# Mutating a helical minibinder against an ArsR-type helix-turn-helix protein

A methionine lay exposed on a strand of the target, a bacterial HTH arsR-type domain-containing protein, offering a flexible, nonpolar surface beside a helix rich in basic side chains.

Target sequence: MTSCCSSKPAPKIKDLDALTKVYASLADPTRLRILALLRDGEICVCHLHASLDVPQPTASRHLAYLRKAGLVDARRQGIWMHYHLTPQDNPVVAAVVAASLHALSHTEASVKDERRLQVARKAS

Starting binder, 93 residues: QVDLEEVAIRALEEMEKEEGEEDVLAMEVFQAFMWAVEQLRKREGRENFTLEELLEEFAEYVDPEEYSEEELESMRRFLRRMERVVRKLAEHQ

Predicted complex (target, then binder):
């Protein structure tokens, strides 16, 4: 049976720290575009930077930021790195990421980036 | 002149064994240096280069003012590791 009163979970310092990291990660147009591109699956860094139309070191810097924040993971295949969205076990983080990806699907930038991704994959 | 692709791969492997989680940026730094090697190969039509040639190419795409000190230090650590690998290769010639 329940105790004399049920404790509701209080916000934990770790949850606020995680949320802060997520918002900091989202506060950059390039990082938003990376997350939107990764929505449908794994993409190699060579296609990501081409889709964003930036030099690869620029894309790599933002990917490192996102990986350090726990929003993307990388898989090494030879000399190639492949990135995908990290499944989020923290429901606070998951809700923010899902809402952000939904909002990004309504942008012209997402359509242009996706078109460039299709071109990059055919050329490689 | 050496195979900088192989040097970078060895440098990454050494950093992963010694640094562990402390250099969370090493993989992305590796990618940036590898991309610069590929630009050199395309432009010059050859496979091997000096580290100086790589740094000149890298500088065309990386403005230090756009990077945090943590990112710049990770780049410097990776470069120092590449220098070590190049020296080891020279010792066997």
């Amino acid at each position: 049976m329940t105790s004399c009163c049920s404790s509701k979970p209080a916000p934990k310092i770790k949850d606020l720290d995680a949320l802060t990291k997520v918002y900091a990660s989202l506060a950059d147009p390039t990082r938003l575009r990376i997350l939107a591109l990764l929505r449908d699956g794994e993409i190699c860094v060579c296609h990501l930077h081409a889709s964003l139309d930036v030099p690869q070191p620029t894309a790599s810097r933002h990917l490192a930021y996102l990986r350090k924040a726990g929003l993307v993971d990388a898989r090494r295949q030879g000399i190639w790195m492949h990135y995908h969205l990290t499944p989020q076990d923290n429901p606070v983080v998951a809700a923010v990421v899902a809402a952000s990806l939904h909002a990004l699907s309504h942008t012209e930038a997402s359509v242009k980036d996706e078109r460039r991704l299709q071109v990059a994959r055919k050329a490689s | 002149q050496v195979d900088l692709e192989e040097v970078a791969i060895r440098a990454l492997e050494e950093m992963e064994k010694e640094e562990g989680e402390e250099d969370v940026l090493a993989m992305e730094v590796f990618q940036a240096f590898m991309w610069a090697v590929e630009q050199l190969r395309k432009r010059e039509g050859r496979e091997n280069f000096t580290l100086e040639e790589l740094l000149e190419e890298f500088a065309e795409y990386v403005d230090p003012e756009e990077y945090s000190e943590e990112e710049l230090e990770s780049m410097r650590r990776f470069l120092r590791r590449m220098e070590r690998v190049v020296r080891k290769l020279a010792e066997h010639q």

That methionine, target M81, met M27, F30 and Q31 on helix 2 of the binder. The same binder helix lay against the target helix carrying P57, S60, R61, A64, R67 and K68. All structures here were computed, and every outcome came from comparing predicted interfaces rather than from measurement.

## Round 1: E66R+E71D

Binder E66, in a loop, grazed target R61, while E71 on helix 4 rested against the same arginine. The pair was predicted to be severely damaging. No reliable binding mode emerged, so there were no new contacts to read. An arginine near R61 may have been repelled, though the shortened acid could also have contributed.

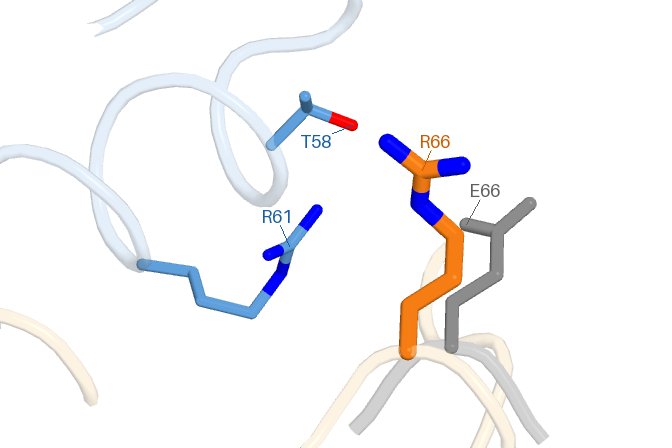
E66R near target T58 and R61, with the old side chain in gray, the new one in orange and target residues in blue. Dashes in these pictures mark polar contacts in a single prediction; the text follows the consensus of the predictions, so the two can differ.

## Round 2: Y67G+E70Q

The binder's loop residue Y67 lay against target R61, and E70 on helix 4 formed a salt bridge with target K68. Predicted affinity was lower. Neither replacement held a contact, and the binder shifted on the target. Losing the ring, loosening the loop and removing the charge were all plausible causes.

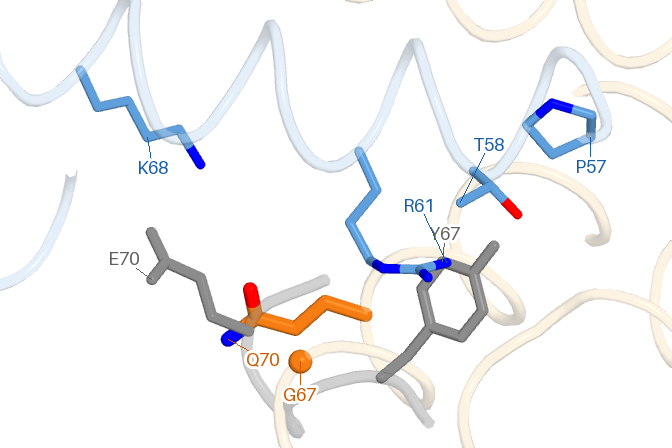
Y67G+E70Q with target P57, T58, R61 and K68.

## Round 3: Q31N

Binder Q31 sat against target V45 and M81, with a backbone hydrogen bond to Q56 and further hydrogen bonds to S60 and Y83. Shortening it was predicted to be deleterious. N31 kept the packing and the backbone bond but lost both hydroxyl partners, suggesting that in this setting its amide fell short of them.

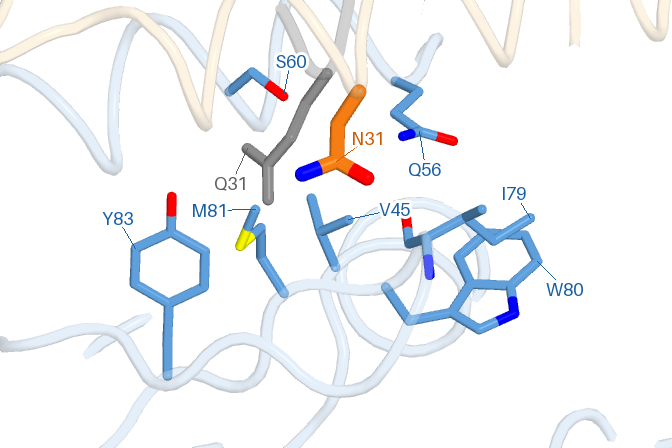
Q31N among target V45, Q56, S60, M81 and Y83.

## Round 4: V24P

Near the start of binder helix 2, V24 touched target K68 and made a backbone hydrogen bond to target R67. Proline was predicted to be neutral and was not adopted. It kept the hydrogen bond and gave up the K68 contact. Helices often accept proline in their first turn, which probably applied here.

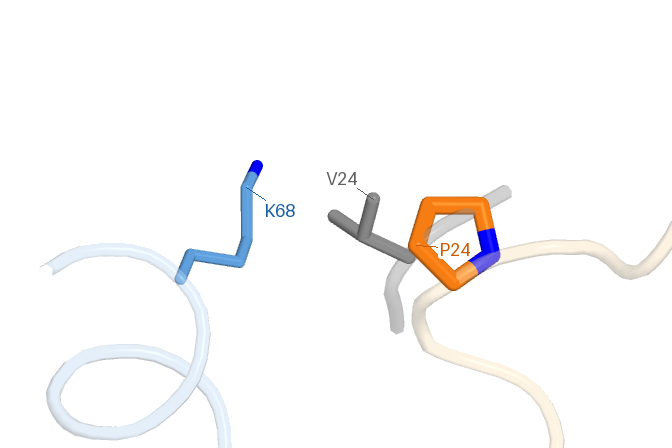
V24P beside target K68.

## Round 5: I9V+E28P

On binder helix 1, I9 touched target I79. E28 on helix 2 lay over target S60 and A64, paired with R67 and hydrogen-bonded to Y83. The mutant was far inferior by the score, and the binder could not be placed with confidence. A proline this far into helix 2 likely distorted it, although I9V was not tested separately.

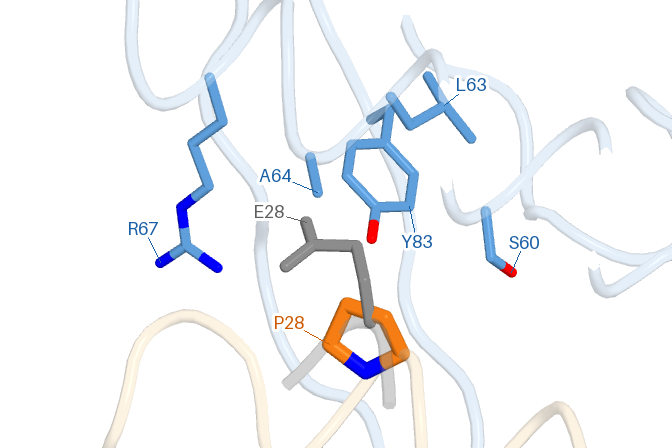
E28P with target S60, A64, R67 and Y83.

## Round 6: A32I

The methyl group of A32, on binder helix 2, met target P57. With isoleucine, predicted affinity was much higher, and this became the working design. I32 contacted the same proline, while binder E71 came away from target R61. The larger side chain presumably covered more of the proline ring, burying additional nonpolar surface.

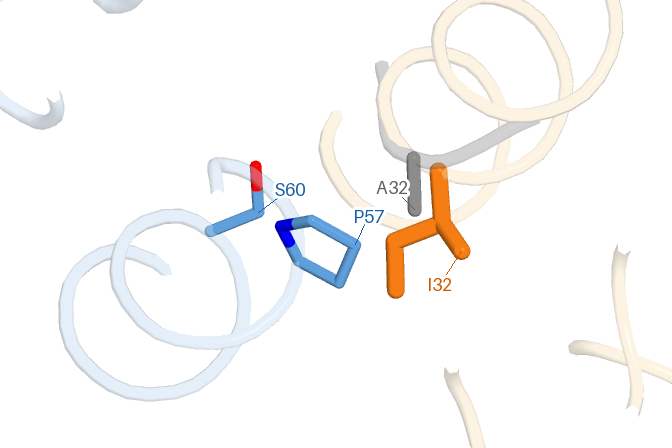
A32I next to target P57 and S60.

## Round 7: E28L+E70Q

Binder E28 still covered target S60 and A64 and made polar contacts with R67 and Y83, while binder E70 paired with target K68. Removing both charges was predicted to be tolerated, and the working design stood. L28 retained only the packing, and Q70 had no lasting partner. Binder D23 took up a salt bridge with target R67, which may have offset the losses.

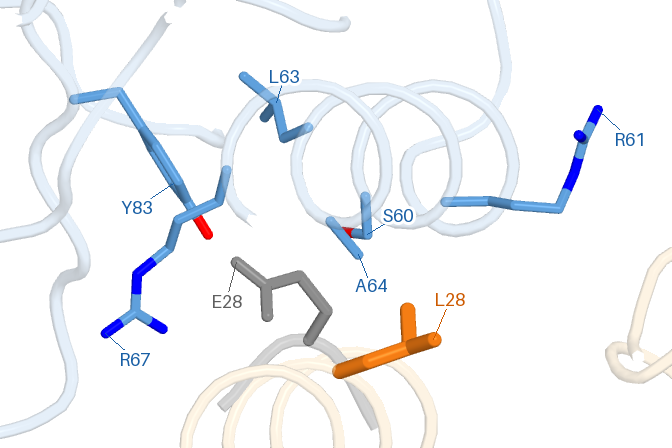
E28L with target S60, A64, R67 and Y83.

## Round 8: E28A+Q31D

These two helix 2 residues both contacted target S60 and Y83, with E28 also engaging target R67. The combination was inferior by the score. A28 touched only S60, and D31 lost its hydrogen bond to that serine while keeping its other contacts. A thinner polar network was a likely cause, but the cost could not be assigned to either mutation.

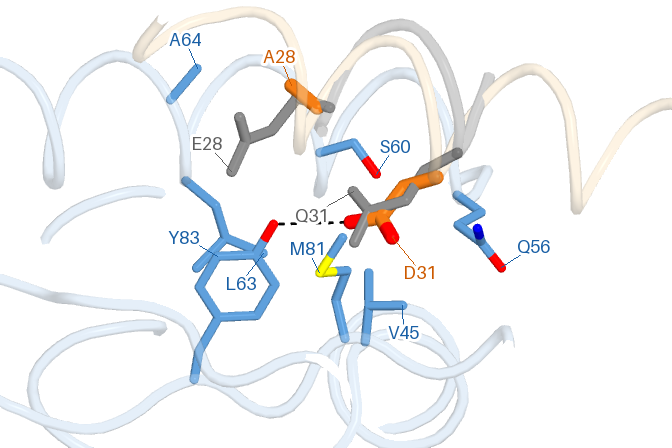
E28A+Q31D with target V45, Q56, S60, A64, M81 and Y83.

## Round 9: M27D+S74T

Binder M27 leaned on target M81, whereas S74 on helix 4 had no consistent contact with the target. The pair was predicted to be beneficial, and both mutations joined A32I in the working design. D27 stayed against M81 and added a salt bridge to target R67, while T74 remained out of contact. Binder E28 left target R67 and Y83 for R61. Giving each arginine a nearby acid on helix 2 may have helped, though an indirect effect of T74 could not be excluded.

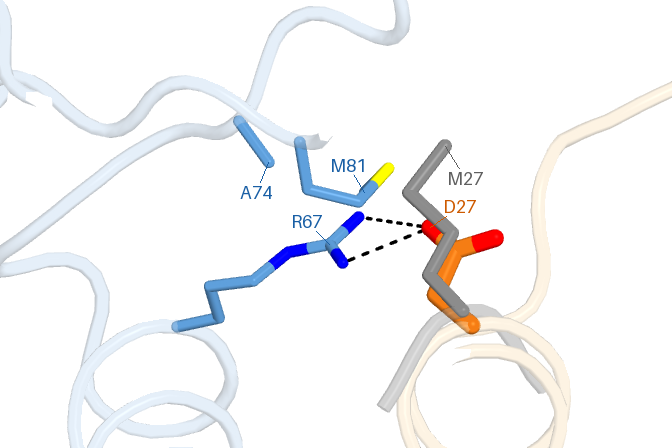
M27D with target R67, A74 and M81.

## Round 10: E28I+W35Y

Binder E28 now paired with target R61 while covering S60 and A64. Farther along helix 2, W35 spanned target H49, P55, Q56 and P57. Predicted affinity was far lower. I28 reached only A64, and Y35 only Q56 and P57. The missing salt bridge and the smaller ring could each have been costly.

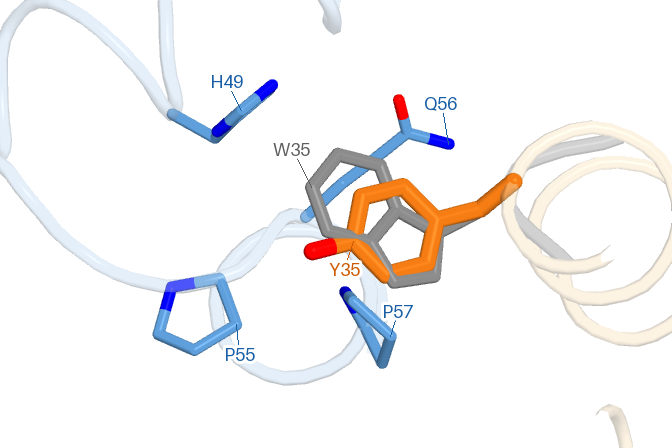
W35Y with target H49, P55, Q56 and P57.

## Round 11: E22G+Q31N

E22, in the loop before binder helix 2, formed a salt bridge with target R67, and Q31 retained its original contacts. This pair was predicted to be advantageous and was carried forward. G22 made no stable contact. N31 sat against target V45 and M81 and, unlike in round 3, hydrogen-bonded to both S60 and Y83, giving up the Q56 backbone bond instead. The flexible glycine or the mutations already adopted may have let the helix settle within reach of the shorter amide.

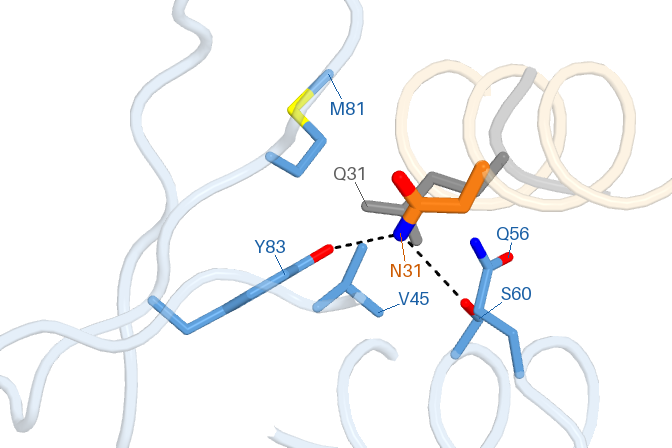
Q31N with target V45, Q56, S60, M81 and Y83.

## Round 12: V24I

By now binder V24 nestled against target A64, R67 and K68. The score was essentially unchanged by isoleucine, so valine stayed. I24 touched the same three residues, and its extra carbon apparently found little more to bury.

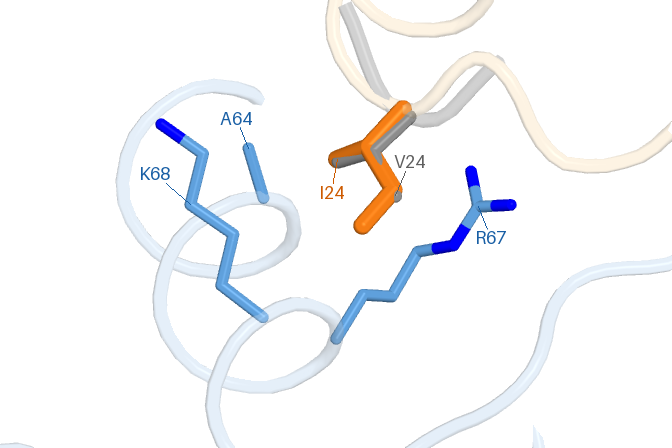
V24I against target A64, R67 and K68.

## Round 13: E71A

From binder helix 4, E71 formed salt bridges with both target R61 and K68. Alanine was predicted to be damaging. A71 no longer held the target, and the bridge from binder E28 to R61 also disappeared. This single mutation suggested that an acid here helped to balance the basic face of the target helix.

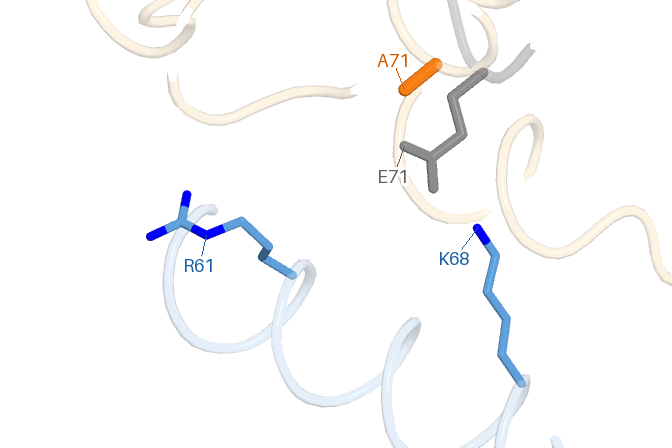
E71A with target R61 and K68.

## Round 14: L12I+E71P

L12 on binder helix 1 only brushed target R76 and M81, while E71 bridged target R61 and K68. Together the mutations were predicted to be neutral, and neither was kept. P71 lost both bridges, but I12 settled against R76, binder E16 paired with that arginine, and binder I9 met target G78 and I79. Closer contact along helix 1 may have made up for the missing acid.

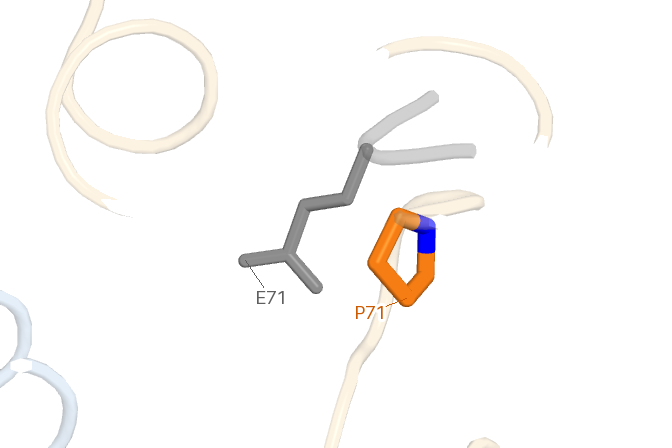
E71P, with the old binder laid onto the new pose and no target residue near enough to draw.

## Round 15: F30N+Y67F

The ring of F30, on binder helix 2, lay among target R76, I79 and M81, and binder Y67 rested on target R61. The pair was predicted to be strongly deleterious. F67 preserved the R61 contact, whereas N30 made only a hydrogen bond to the backbone of I79. Lost aromatic packing seemed the likelier cause, although the two changes were not separated.

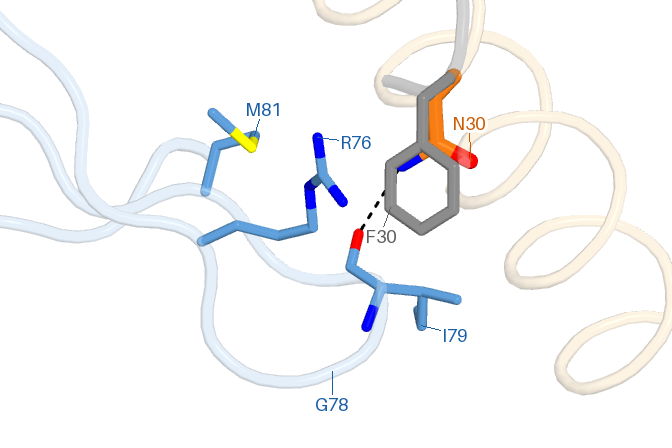
F30N with target R76, G78, I79 and M81.

## Round 16: E28A+N31D

Binder E28 engaged target S60, R61 and A64, and binder N31 linked target S60 and Y83 while touching V45 and M81. The result was markedly inferior by the score. A28 scarcely reached the target. D31 kept M81 and Y83 and made a backbone bond to target Q56, but lost V45 and S60. Aspartate lacks the amide's hydrogen-bond donor and is costly to bury, which may have compounded the loss of the R61 salt bridge.

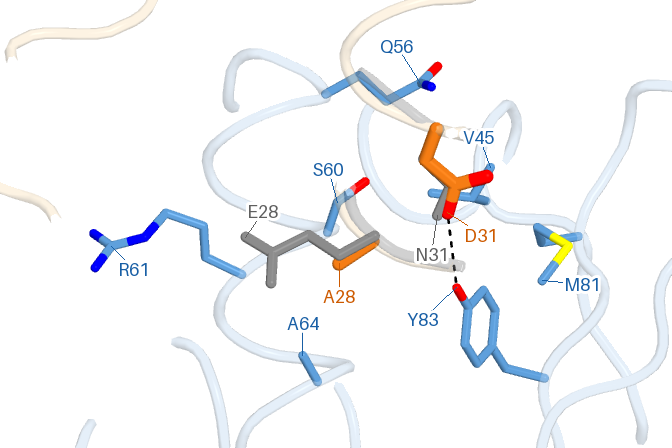
E28A+N31D with target V45, Q56, S60, R61, A64, M81 and Y83.

## Round 17: E28N+Y61L

Y61 on binder helix 3 touched target P57, and E28 held its salt bridge to target R61. Much lower predicted affinity followed. N28 still covered target S60 and A64 but could not form the bridge, L61 lost contact, and binder N31 lost its hydrogen bond to S60. Weakening several neighbouring holds on one target helix probably explained the drop.

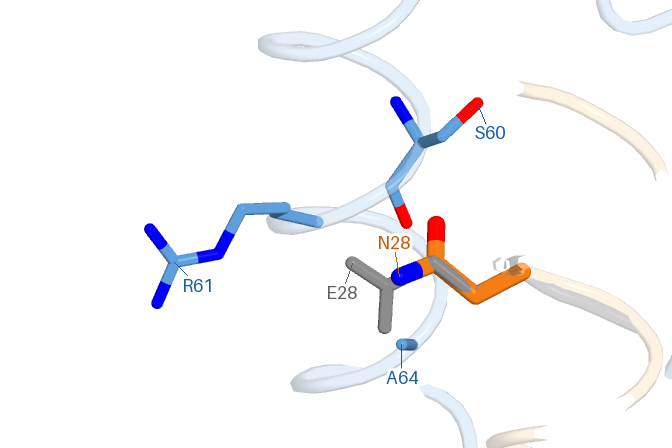
E28N with target S60, R61 and A64.

## Round 18: I9V+E71M

Binder I9 skimmed target R76, G78 and I79, while E71 paired with target R61 and K68. These mutations were predicted to be deleterious. V9 just grazed I79, and M71 lay against target R61 and A64. Nonpolar packing apparently did not replace the salt bridges, in keeping with E71A, though the smaller valine may have contributed.

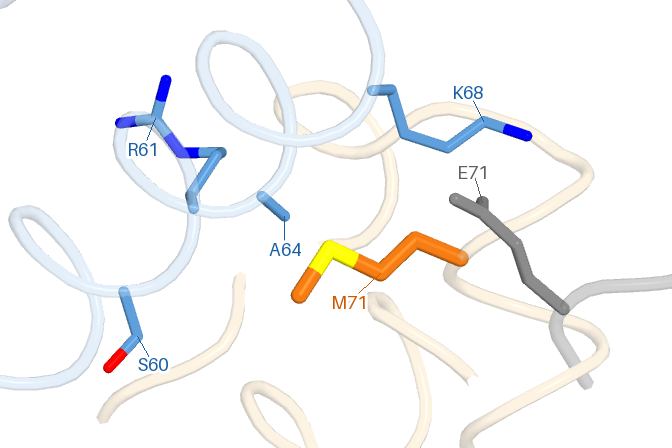
E71M with target S60, R61, A64 and K68.

## The final design: E22G+M27D+Q31N+A32I+S74T

The working design from round 11 was the best overall. It was far superior to the start by the score, and its interface was predicted with confidence.

Final sequence: QVDLEEVAIRALEEMEKEEGEGDVLADEVFNIFMWAVEQLRKREGRENFTLEELLEEFAEYVDPEEYSEEELETMRRFLRRMERVVRKLAEHQ

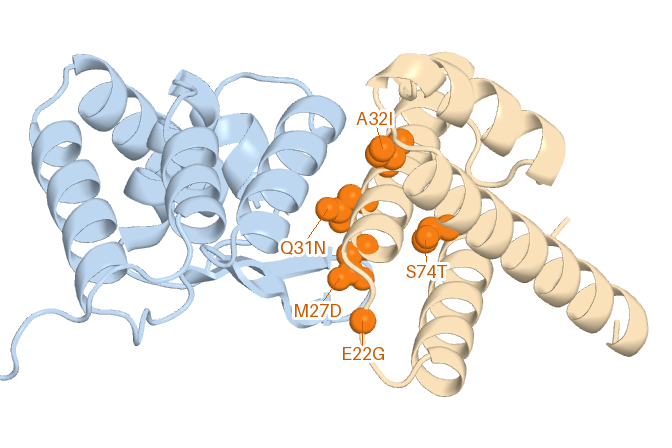
The final complex, with the target in pale blue, the binder in pale orange and side chains that differ from the start as orange spheres.

## What this target wants from a binder

The predictions favored an interface carried by binder helix 2, with substantial nonpolar side chains on two patches. I32 and W35 covered the region around target P57, with A32I the only gain traced to a single mutation, and F30 lay among target R76, I79 and M81. Between these patches, binder position 31 fared best with a neutral amide that reached both target S60 and Y83. Whether asparagine could do so depended on the rest of the binder.

The target's basic helix favored acids: binder D27 facing target R67, E28 facing R61, and E71 between R61 and K68. The acids at 28 and 71 were lost without penalty only in double mutants where other contacts appeared. Binder position 24 was permissive, accepting proline or isoleucine.

The predictions argued against proline well inside helix 2, aspartate at 31, smaller replacements for the binder's aromatics at 30, 35, 61 and 67, and added positive charge near target R61. Each of those warnings came from paired mutations, so they were less certain than the preference for isoleucine over alanine at 32, or for glutamate over alanine at 71.